# A helical minibinder against a STAS domain

The surface covered by this binder is largely helical, a patch of leucine, isoleucine and methionine bordered by lysines and other polar residues. It belongs to a STAS domain-containing protein from Candidatus Cloacimonadota, which the 73-residue minibinder met with two helices.

Target sequence: MNIELSLDGKVAKMKIDGILNSKNAYLLQEKLTEVLNSDATLLELDLLDCRNISSTGIGKILLFYKDFITKGGEIEVVRSSNSVYELFSMLKLNQLFTVNLG

Starting binder: MSESERRRRRIRRIIRRLKRLLPVAISILARAARRLARTSDEEKKEEYRSFIRMLVGLIPELERIIRELEAQV

A model of the two together, with the target as the first chain:
């Protein structure tokens, strides 16, 4: 699993490649904390190459969501794999933030 | 309205949205459990079990997040 983060002023761009599970969710938390501590007001999350997300991974995203939205930020999943898109839609996470299919 | 009041309004809105997800997750869990009970294909059974495990893990994380937000308002 690899996470790329680019901070460009008010926009943070993050790409996750591989499988997000309980063993590696701490890496996501670290990168999301970098976004929280930055001047970013928008996180563009690219999940096209993310094949699977565990409950721990979704939990880290939701913890970030509450902190980021509370300070006025916004999240957009700019692209996602079919499996992630269907999971997020089923759980109605697309009612919390924009989720785009691939 | 003060910044503190705007922040509390955002938090209450987030709480309402997250609370709507709980019954959805529980409903999906119940549906998956029923499908697992009706399925004889072992490969499909494991798919339902894995999905059920994901939902069972997610629901308490969602409840914890809601509780943390409620403590802030």
């Amino acid at each position: 699993m690899n996470i790329e983060l680019s901070l460009d002023g008010k926009v943070a761009k993050m790409k996750i490649d591989g499988i997000l599970n309980s063993k590696n969710a701490y890496l996501l938390q670290e990168k999301l904390t970098e976004v929280l501590n930055s001047d970013a007001t928008l996180l563009e999350l690219d999940l096209l190459d993310c094949r699977n997300i565990s409950s721990t991974g979704i939990g880290k995203i939701l913890l970030f969501y509450k902190d980021f939205i509370t300070k006025g930020g916004e999240i957009e999943v700019v692209r996602s794999s079919n499996s992630v898109y269907e999971l997020f839609s089923m759980l109605k996470l697309n009612q919390l933030f924009t989720v785009n299919l691939g | 309205m003060s910044e503190s009041e705007r922040r509390r309004r955002r938090i209450r809105r987030i709480i309402r949205r997250l609370k709507r997800l709980l019954p959805v997750a529980i409903s999906i869990l119940a549906r998956a459990a029923r499908r697992l009970a009706r399925t004889s294909d072992e490969e499909k059974k494991e798919e339902y079990r894995s999905f059920i495990r994901m939902l069972v893990g997610l629901i308490p994380e969602l409840e914890r997040i809601i509780r943390e937000l409620e403590a802030q308002v």

Nothing was measured, and all structures and outcomes described here are computed predictions. Each variant carried substitutions in the binder and was compared with the baseline, the best design up to that point.

## 1. Leu21→Val + Ile65→Val

Following Leu21→Val + Ile65→Val, the complex was predicted to be more stable. On the first helix, Val21 kept target Lys92 and exchanged target Leu96 for Leu93. On the second, Val65 kept target Leu62 and Leu63 but lost Lys66. The shorter side chains may have seated the helices better, although their contributions could not be separated. This variant became the baseline.

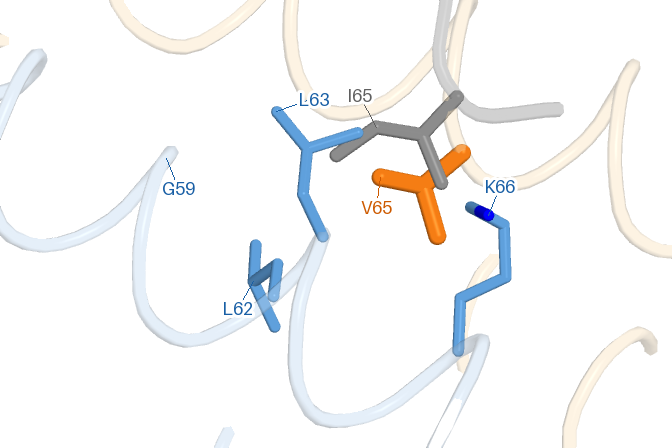
Ile65→Val beside target Gly59, Leu62, Leu63 and Lys66, with the old side chain gray, the new one orange and target residues blue. The close-ups each come from a single predicted structure, whose polar contacts are dashed; the discussion ignores those that don't recur across predictions.

## 2. Arg7→Val

When Arg7→Val was modeled, the complex was essentially unaffected. Valine lay against target Thr70 as arginine had, suggesting that this first-helix contact needed no charge. The baseline was retained.

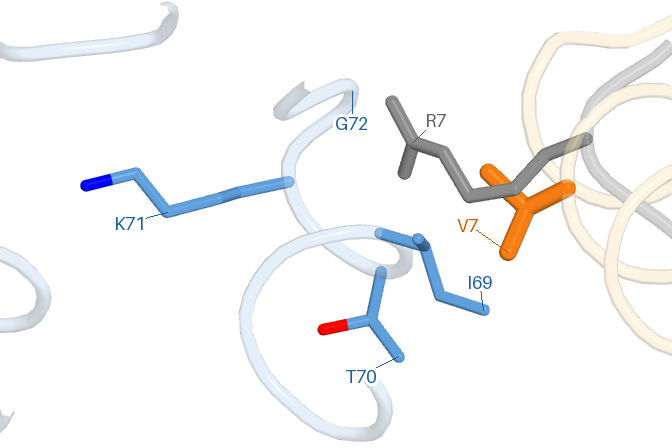
Arg7→Val near target Ile69, Thr70 and Lys71.

## 3. Glu68→Met

Following Glu68→Met, the complex showed about the same predicted binding. Methionine gave up the salt bridge to target Lys66 but still rested against that residue. The ion pair apparently added little, as is common where water competes for charges. Glu68 stayed.

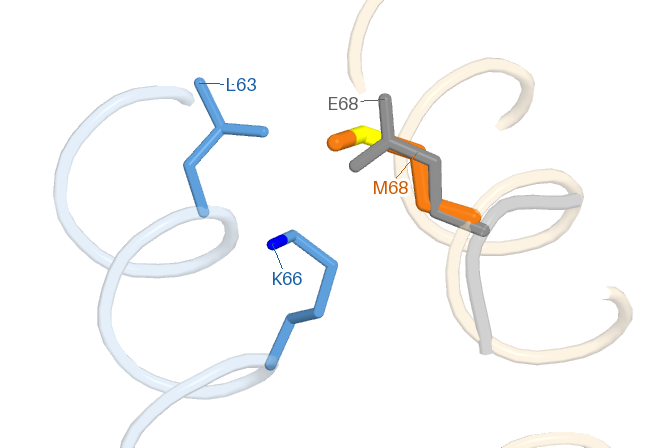
Glu68→Met beside target Leu63 and Lys66.

## 4. Arg64→Met

With Arg64→Met present, the binder's hold was expected to loosen. Both side chains reached target Leu63 from the second helix, so the local contact did not explain the result. Elsewhere, binder Ile11 lost target Thr70 and binder Val21 lost target Leu93. The substitution was dropped.

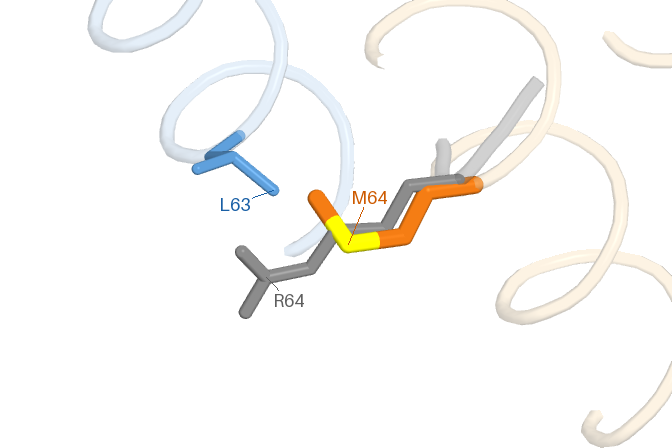
Arg64→Met next to target Leu63.

## 5. Ala25→Ser + Phe51→Ser

Following Ala25→Ser + Phe51→Ser, the modeled complex was less stable. Ser25, like alanine, only grazed target Leu91, while Ser51 lost the contact that the phenyl ring had made with target Met90. Removing this nonpolar cover was a plausible cause, though it was not tested alone. Neither serine was kept.

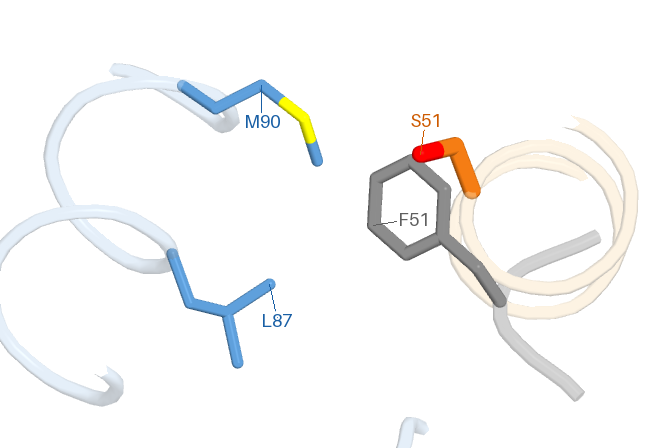
Phe51→Ser near target Leu87 and Met90.

## 6. Pro23→Gly + Leu62→Ile

When Pro23→Gly + Leu62→Ile was modeled, the complex was stabilized. Binder position 23 had no lasting target contact in either form, and binder position 62 only brushed the target's own Leu62. Removing a proline may have relaxed the first helix, and binder Val65 gained target Lys66, but the cause remained uncertain. Both substitutions entered the baseline.

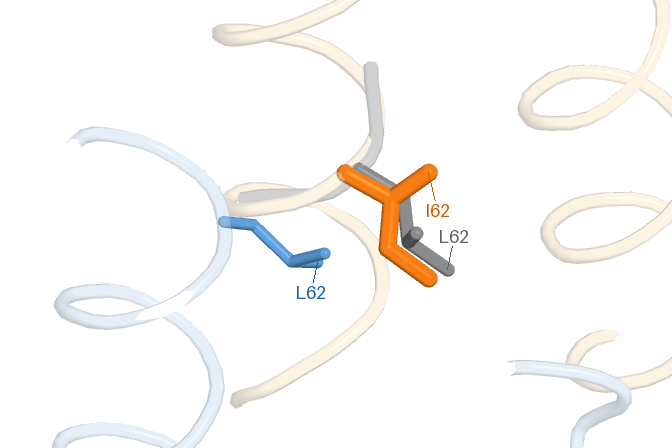
Binder Leu62→Ile opposite target Leu62.

## 7. Arg7→Asn + Ile28→Phe + Leu58→Lys + Glu61→Asn

Following these four substitutions, predicted binding was severely impaired. No reliable arrangement of the complex emerged, so new contacts could not be assigned. Binder Leu58 had lain against target Ile58 and Leu91, where burying a lysine charge would probably be costly, although the other three changes may have contributed. The baseline stood.

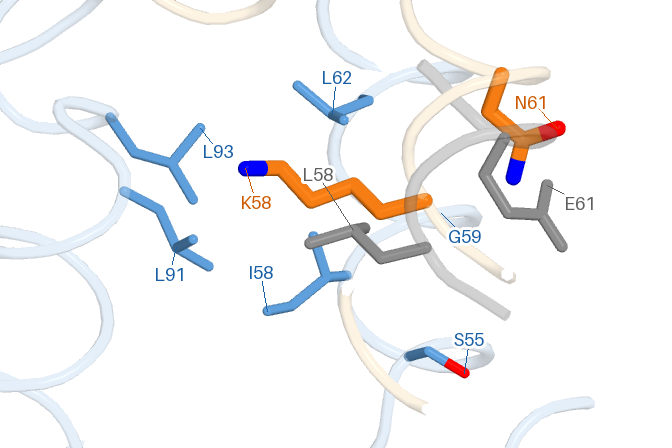
Leu58→Lys + Glu61→Asn with target Ser55, Ile58, Gly59, Leu62, Leu91 and Leu93.

## 8. Leu55→Phe + Leu58→Phe

With Leu55→Phe + Leu58→Phe in place, the hold was predicted to loosen greatly. Yet contacts spread: Phe55 engaged target Met90 and Leu91, and Phe58 added target Leu62 and Leu93. On the first helix, however, Arg20 lost its hydrogen bond to target Gln95 and Val24 lost target Leu91. The rings may have wedged that helix away, and both were discarded.

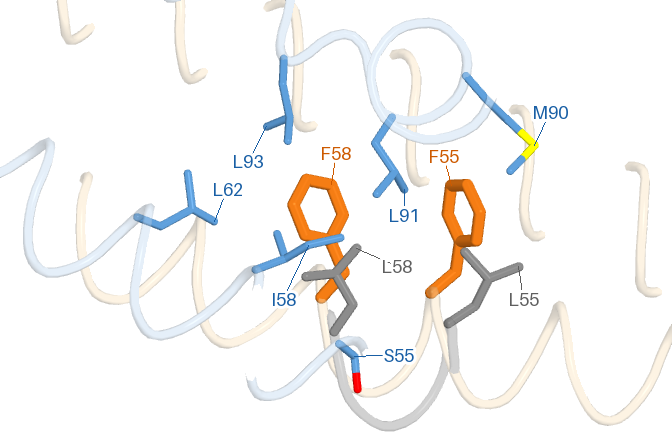
Leu55→Phe + Leu58→Phe among target Ile58, Leu62, Met90, Leu91 and Leu93.

## 9. Glu68→Gln

Following Glu68→Gln, the computed complex was about equally stable. A neutral hydrogen bond replaced the salt bridge to target Lys66, and the packing persisted. As with methionine, the charge seemed dispensable. The baseline did not change.

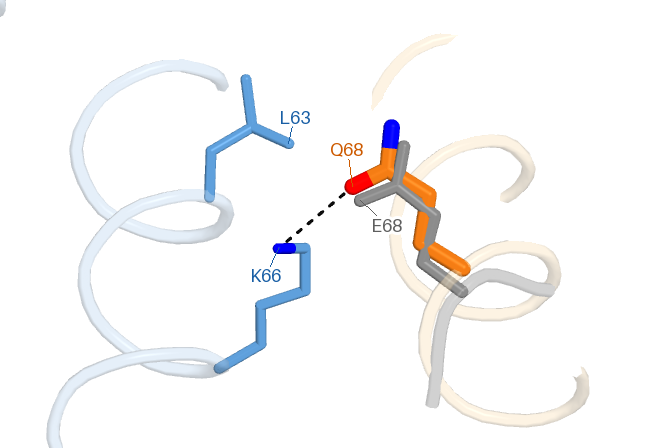
Glu68→Gln beside target Leu63 and Lys66.

## 10. Gln72→Met

When Gln72→Met was modeled, the complex was stabilized. Near the end of the second helix, glutamine had scarcely reached target Thr70, whereas methionine settled against both Thr70 and Lys66. Its flexible, nonpolar side chain probably suited the threonine methyl group and the lysine's hydrocarbon stem. Met72 was carried forward.

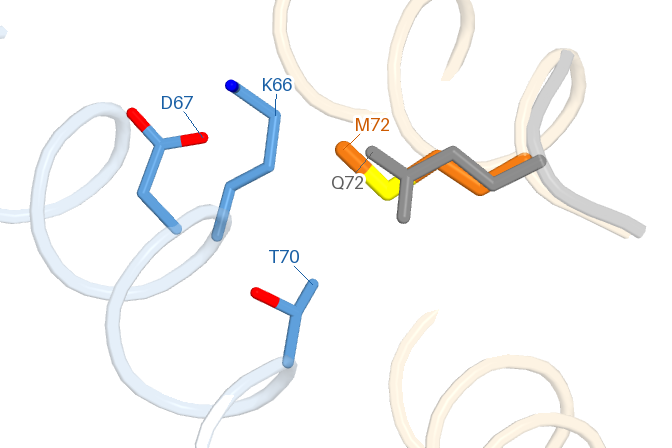
Gln72→Met with target Lys66, Asp67 and Thr70.

## 11. Lys45→Ser

Following Lys45→Ser, predicted binding was essentially unchanged. Neither side chain at this second-helix position made a persistent contact with the target. Lys45 remained.

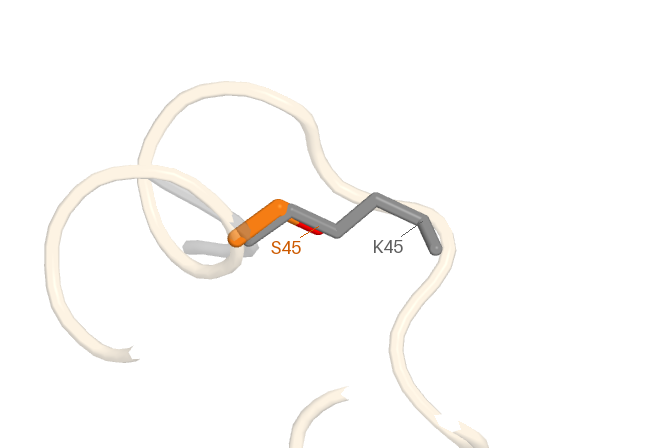
Lys45→Ser, with no target residue near enough to be drawn.

## 12. Arg17→Tyr + Val24→Asp

With Arg17→Tyr + Val24→Asp present, the hold was expected to weaken. Tyr17 lay against target Gln95 and Leu96 but lacked arginine's hydrogen bond to the Gln95 backbone. Asp24 touched target Lys92, whereas valine had covered Leu91. Either the lost bond or a carboxylate beside the nonpolar patch could have been responsible. The pair was set aside.

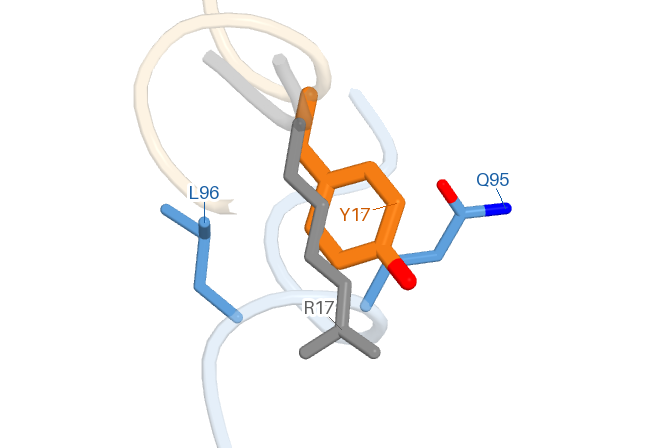
Arg17→Tyr beside target Gln95 and Leu96.

## 13. Ala25→Leu + Leu58→Phe

Following Ala25→Leu + Leu58→Phe, the complex was predicted to be less stable. Leu25 made fuller contact with target Leu91, and Phe58 added target Leu87. Meanwhile, binder Leu18, Arg20 and Val21 lost their contacts with target Leu96, Gln95 and Leu93, respectively. As in variant 8, central bulk seemed to disturb the first helix. The baseline was kept.

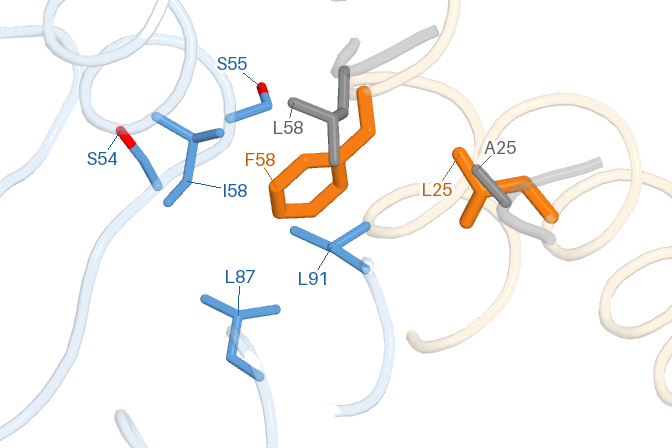
Ala25→Leu + Leu58→Phe near target Ser55, Ile58, Leu87 and Leu91.

## 14. Ile11→Ala + Ile14→Ala + Ile28→Asn + Glu68→Gln

When these four substitutions were modeled, the complex was stabilized. Ala11 remained marginal, and Ala14 kept target Tyr65 while releasing Ile69. Asn28 traded packing against target Met90 for a hydrogen bond to its backbone, and Gln68 hydrogen-bonded to target Lys66. Binder Arg10 shifted onto target Thr70 and Gly72, perhaps given room by the alanines. Gln68 alone had been neutral earlier, but no single change could be credited. All four joined the baseline.

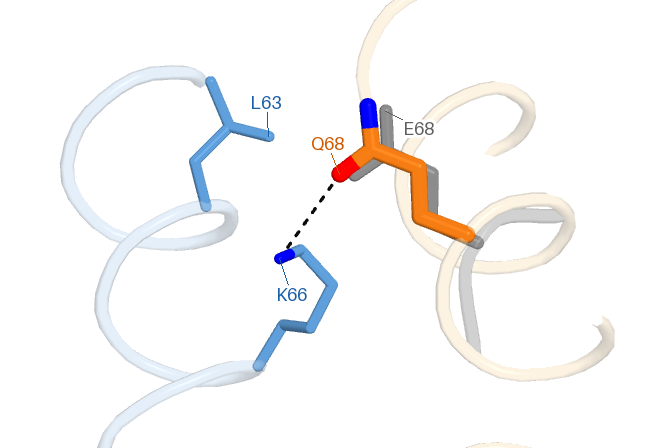
Glu68→Gln with target Leu63 and Lys66.

## 15. Arg10→Lys + Phe51→Asp + Met54→Val + Arg64→Tyr

Following this set of substitutions, the complex showed impaired predicted binding. Lys10 lacked arginine's hydrogen bonds to the backbone of target Ile69 and Thr70. Asp51 hardly reached target Met90, and Val54 surrendered methionine's packing across target Ser54, Ser55, Ile58 and Leu87. Tyr64 kept target Leu63. Several losses probably combined, and none of the changes was adopted.

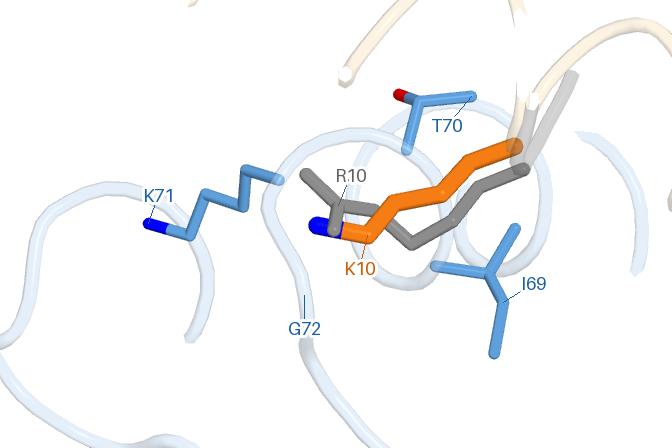
Arg10→Lys beside target Ile69, Thr70, Lys71 and Gly72.

## 16. Gly57→Tyr + Arg64→Gln

With Gly57→Tyr + Arg64→Gln in place, the hold was expected to stay about the same. Tyrosine, like glycine, merely skimmed target Ser55. Gln64 let go of target Leu63, suggesting that this contact was not essential. The baseline was retained.

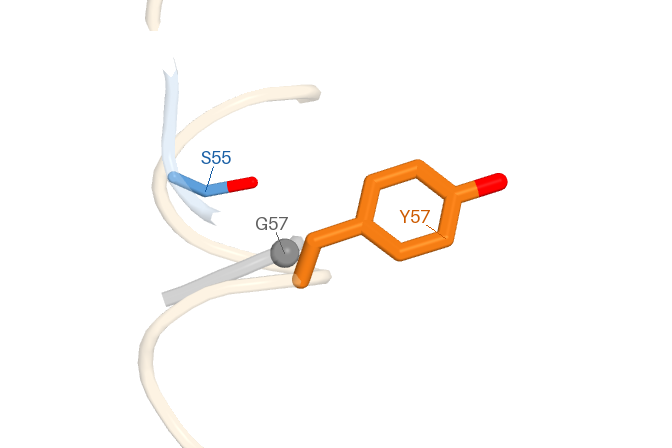
Gly57→Tyr near target Ser55.

## 17. Arg10→Lys + Leu58→Gln + Val65→Phe + Gln68→Thr

Following these four substitutions, the modeled complex was far less stable, and the binder sat in a different orientation. Gln58 left target Ile58 and Leu91 for Leu63, and Phe65 retained only target Lys66. Thr68 lost its contacts, and Lys10 its backbone hydrogen bonds. A polar group at the center and a ring replacing valine may together have spoiled the fit. The variant was dropped.

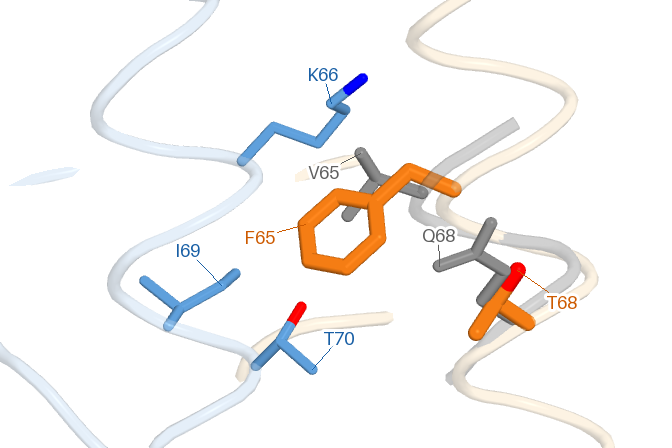
Val65→Phe + Gln68→Thr near target Lys66, Ile69 and Thr70, with the old binder superposed on the new pose.

## 18. Ala11→Thr + Leu55→Trp + Glu61→His + Val65→Met

When this combination was modeled, the complex was strongly destabilized. Thr11 engaged target Thr70, Trp55 engaged target Met90 and Leu91, and Met65 kept valine's partners, while His61 lost target Gly59. Binder Ala14 lost target Tyr65 and, as in variant 8, Val24 lost target Leu91, again suggesting crowding by a ring at binder position 55. The baseline stood.

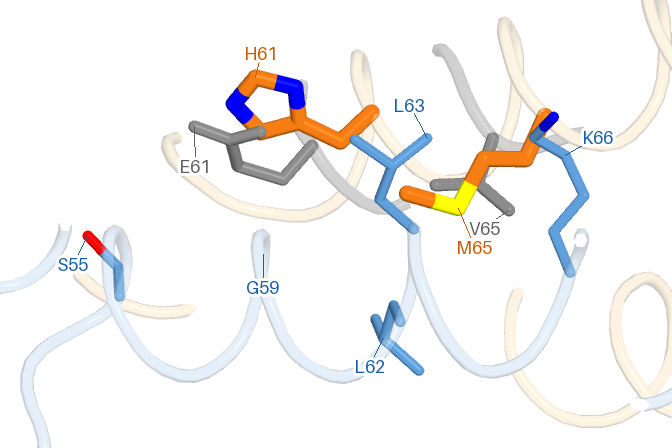
Glu61→His + Val65→Met facing target Gly59, Leu62, Leu63 and Lys66.

## 19. Arg17→Lys + Val21→Leu + Ala33→Arg + Met72→Glu

Following these four substitutions, predicted binding was about the same. Lys17 rested on target Leu96, Leu21 gained target Leu62 and Leu93 but lost Leu96, and Arg33 stayed clear of the interface. Glu72 replaced methionine's packing with a salt bridge to target Lys66 but approached the like-charged Asp67. Gains and losses may have canceled, and the baseline was kept.

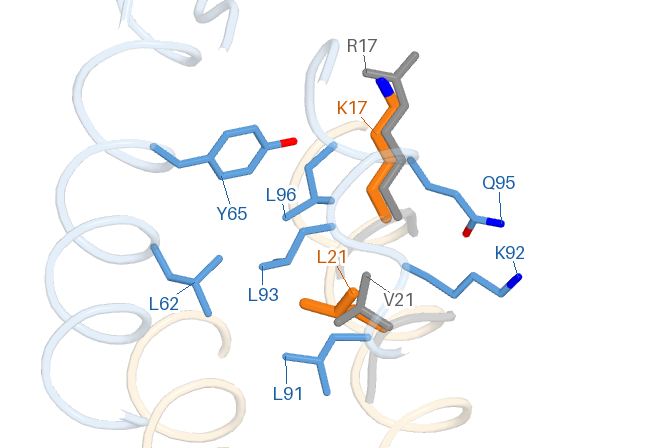
Arg17→Lys + Val21→Leu near target Leu62, Lys92, Leu93, Gln95 and Leu96.

## What the target asks of a binder

The best design was variant 14, which also carried the substitutions of variants 1, 6 and 10. It was predicted to bind far better than the starting binder, with a confidently modeled interface.

Final binder: MSESERRRRRARRAIRRLKRVLGVAISNLARAARRLARTSDEEKKEEYRSFIRMLVGLIPEIERVIRQLEAMV

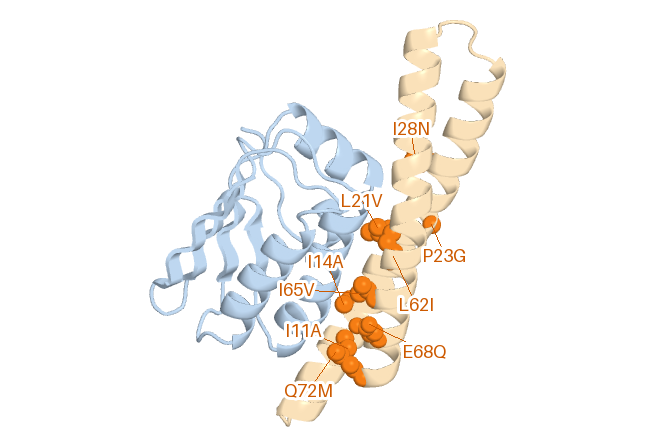
The final complex, with the target pale blue, the binder pale orange and side chains that differ from the start as orange spheres.

The predictions favored a nonpolar center of moderate bulk: binder Leu58 against target Ile58 and Leu91, flanked by binder Met54 over target Ile58 and Leu87 and binder Phe51 over target Met90. Compact valines at binder positions 21, 24 and 65 suited the target's leucines and lysine stems. Met72, against target Lys66 and Thr70, gave the only gain traced to a single substitution.

At the rim, the favored design made hydrogen bonds from binder Arg10 to the target's Ile69 and Thr70 backbone, Arg20 to target Gln95, and Asn28 to the target's Met90 backbone. Alanine sufficed at binder positions 11 and 14, and position 68 needed no charge.

The predictions argued against methionine at binder position 64 and, from combined substitutions only, against aromatic rings at 55 or 58 and polar or charged side chains at 51 or 58. Extra contacts at the center were no advantage when the first helix lost its own.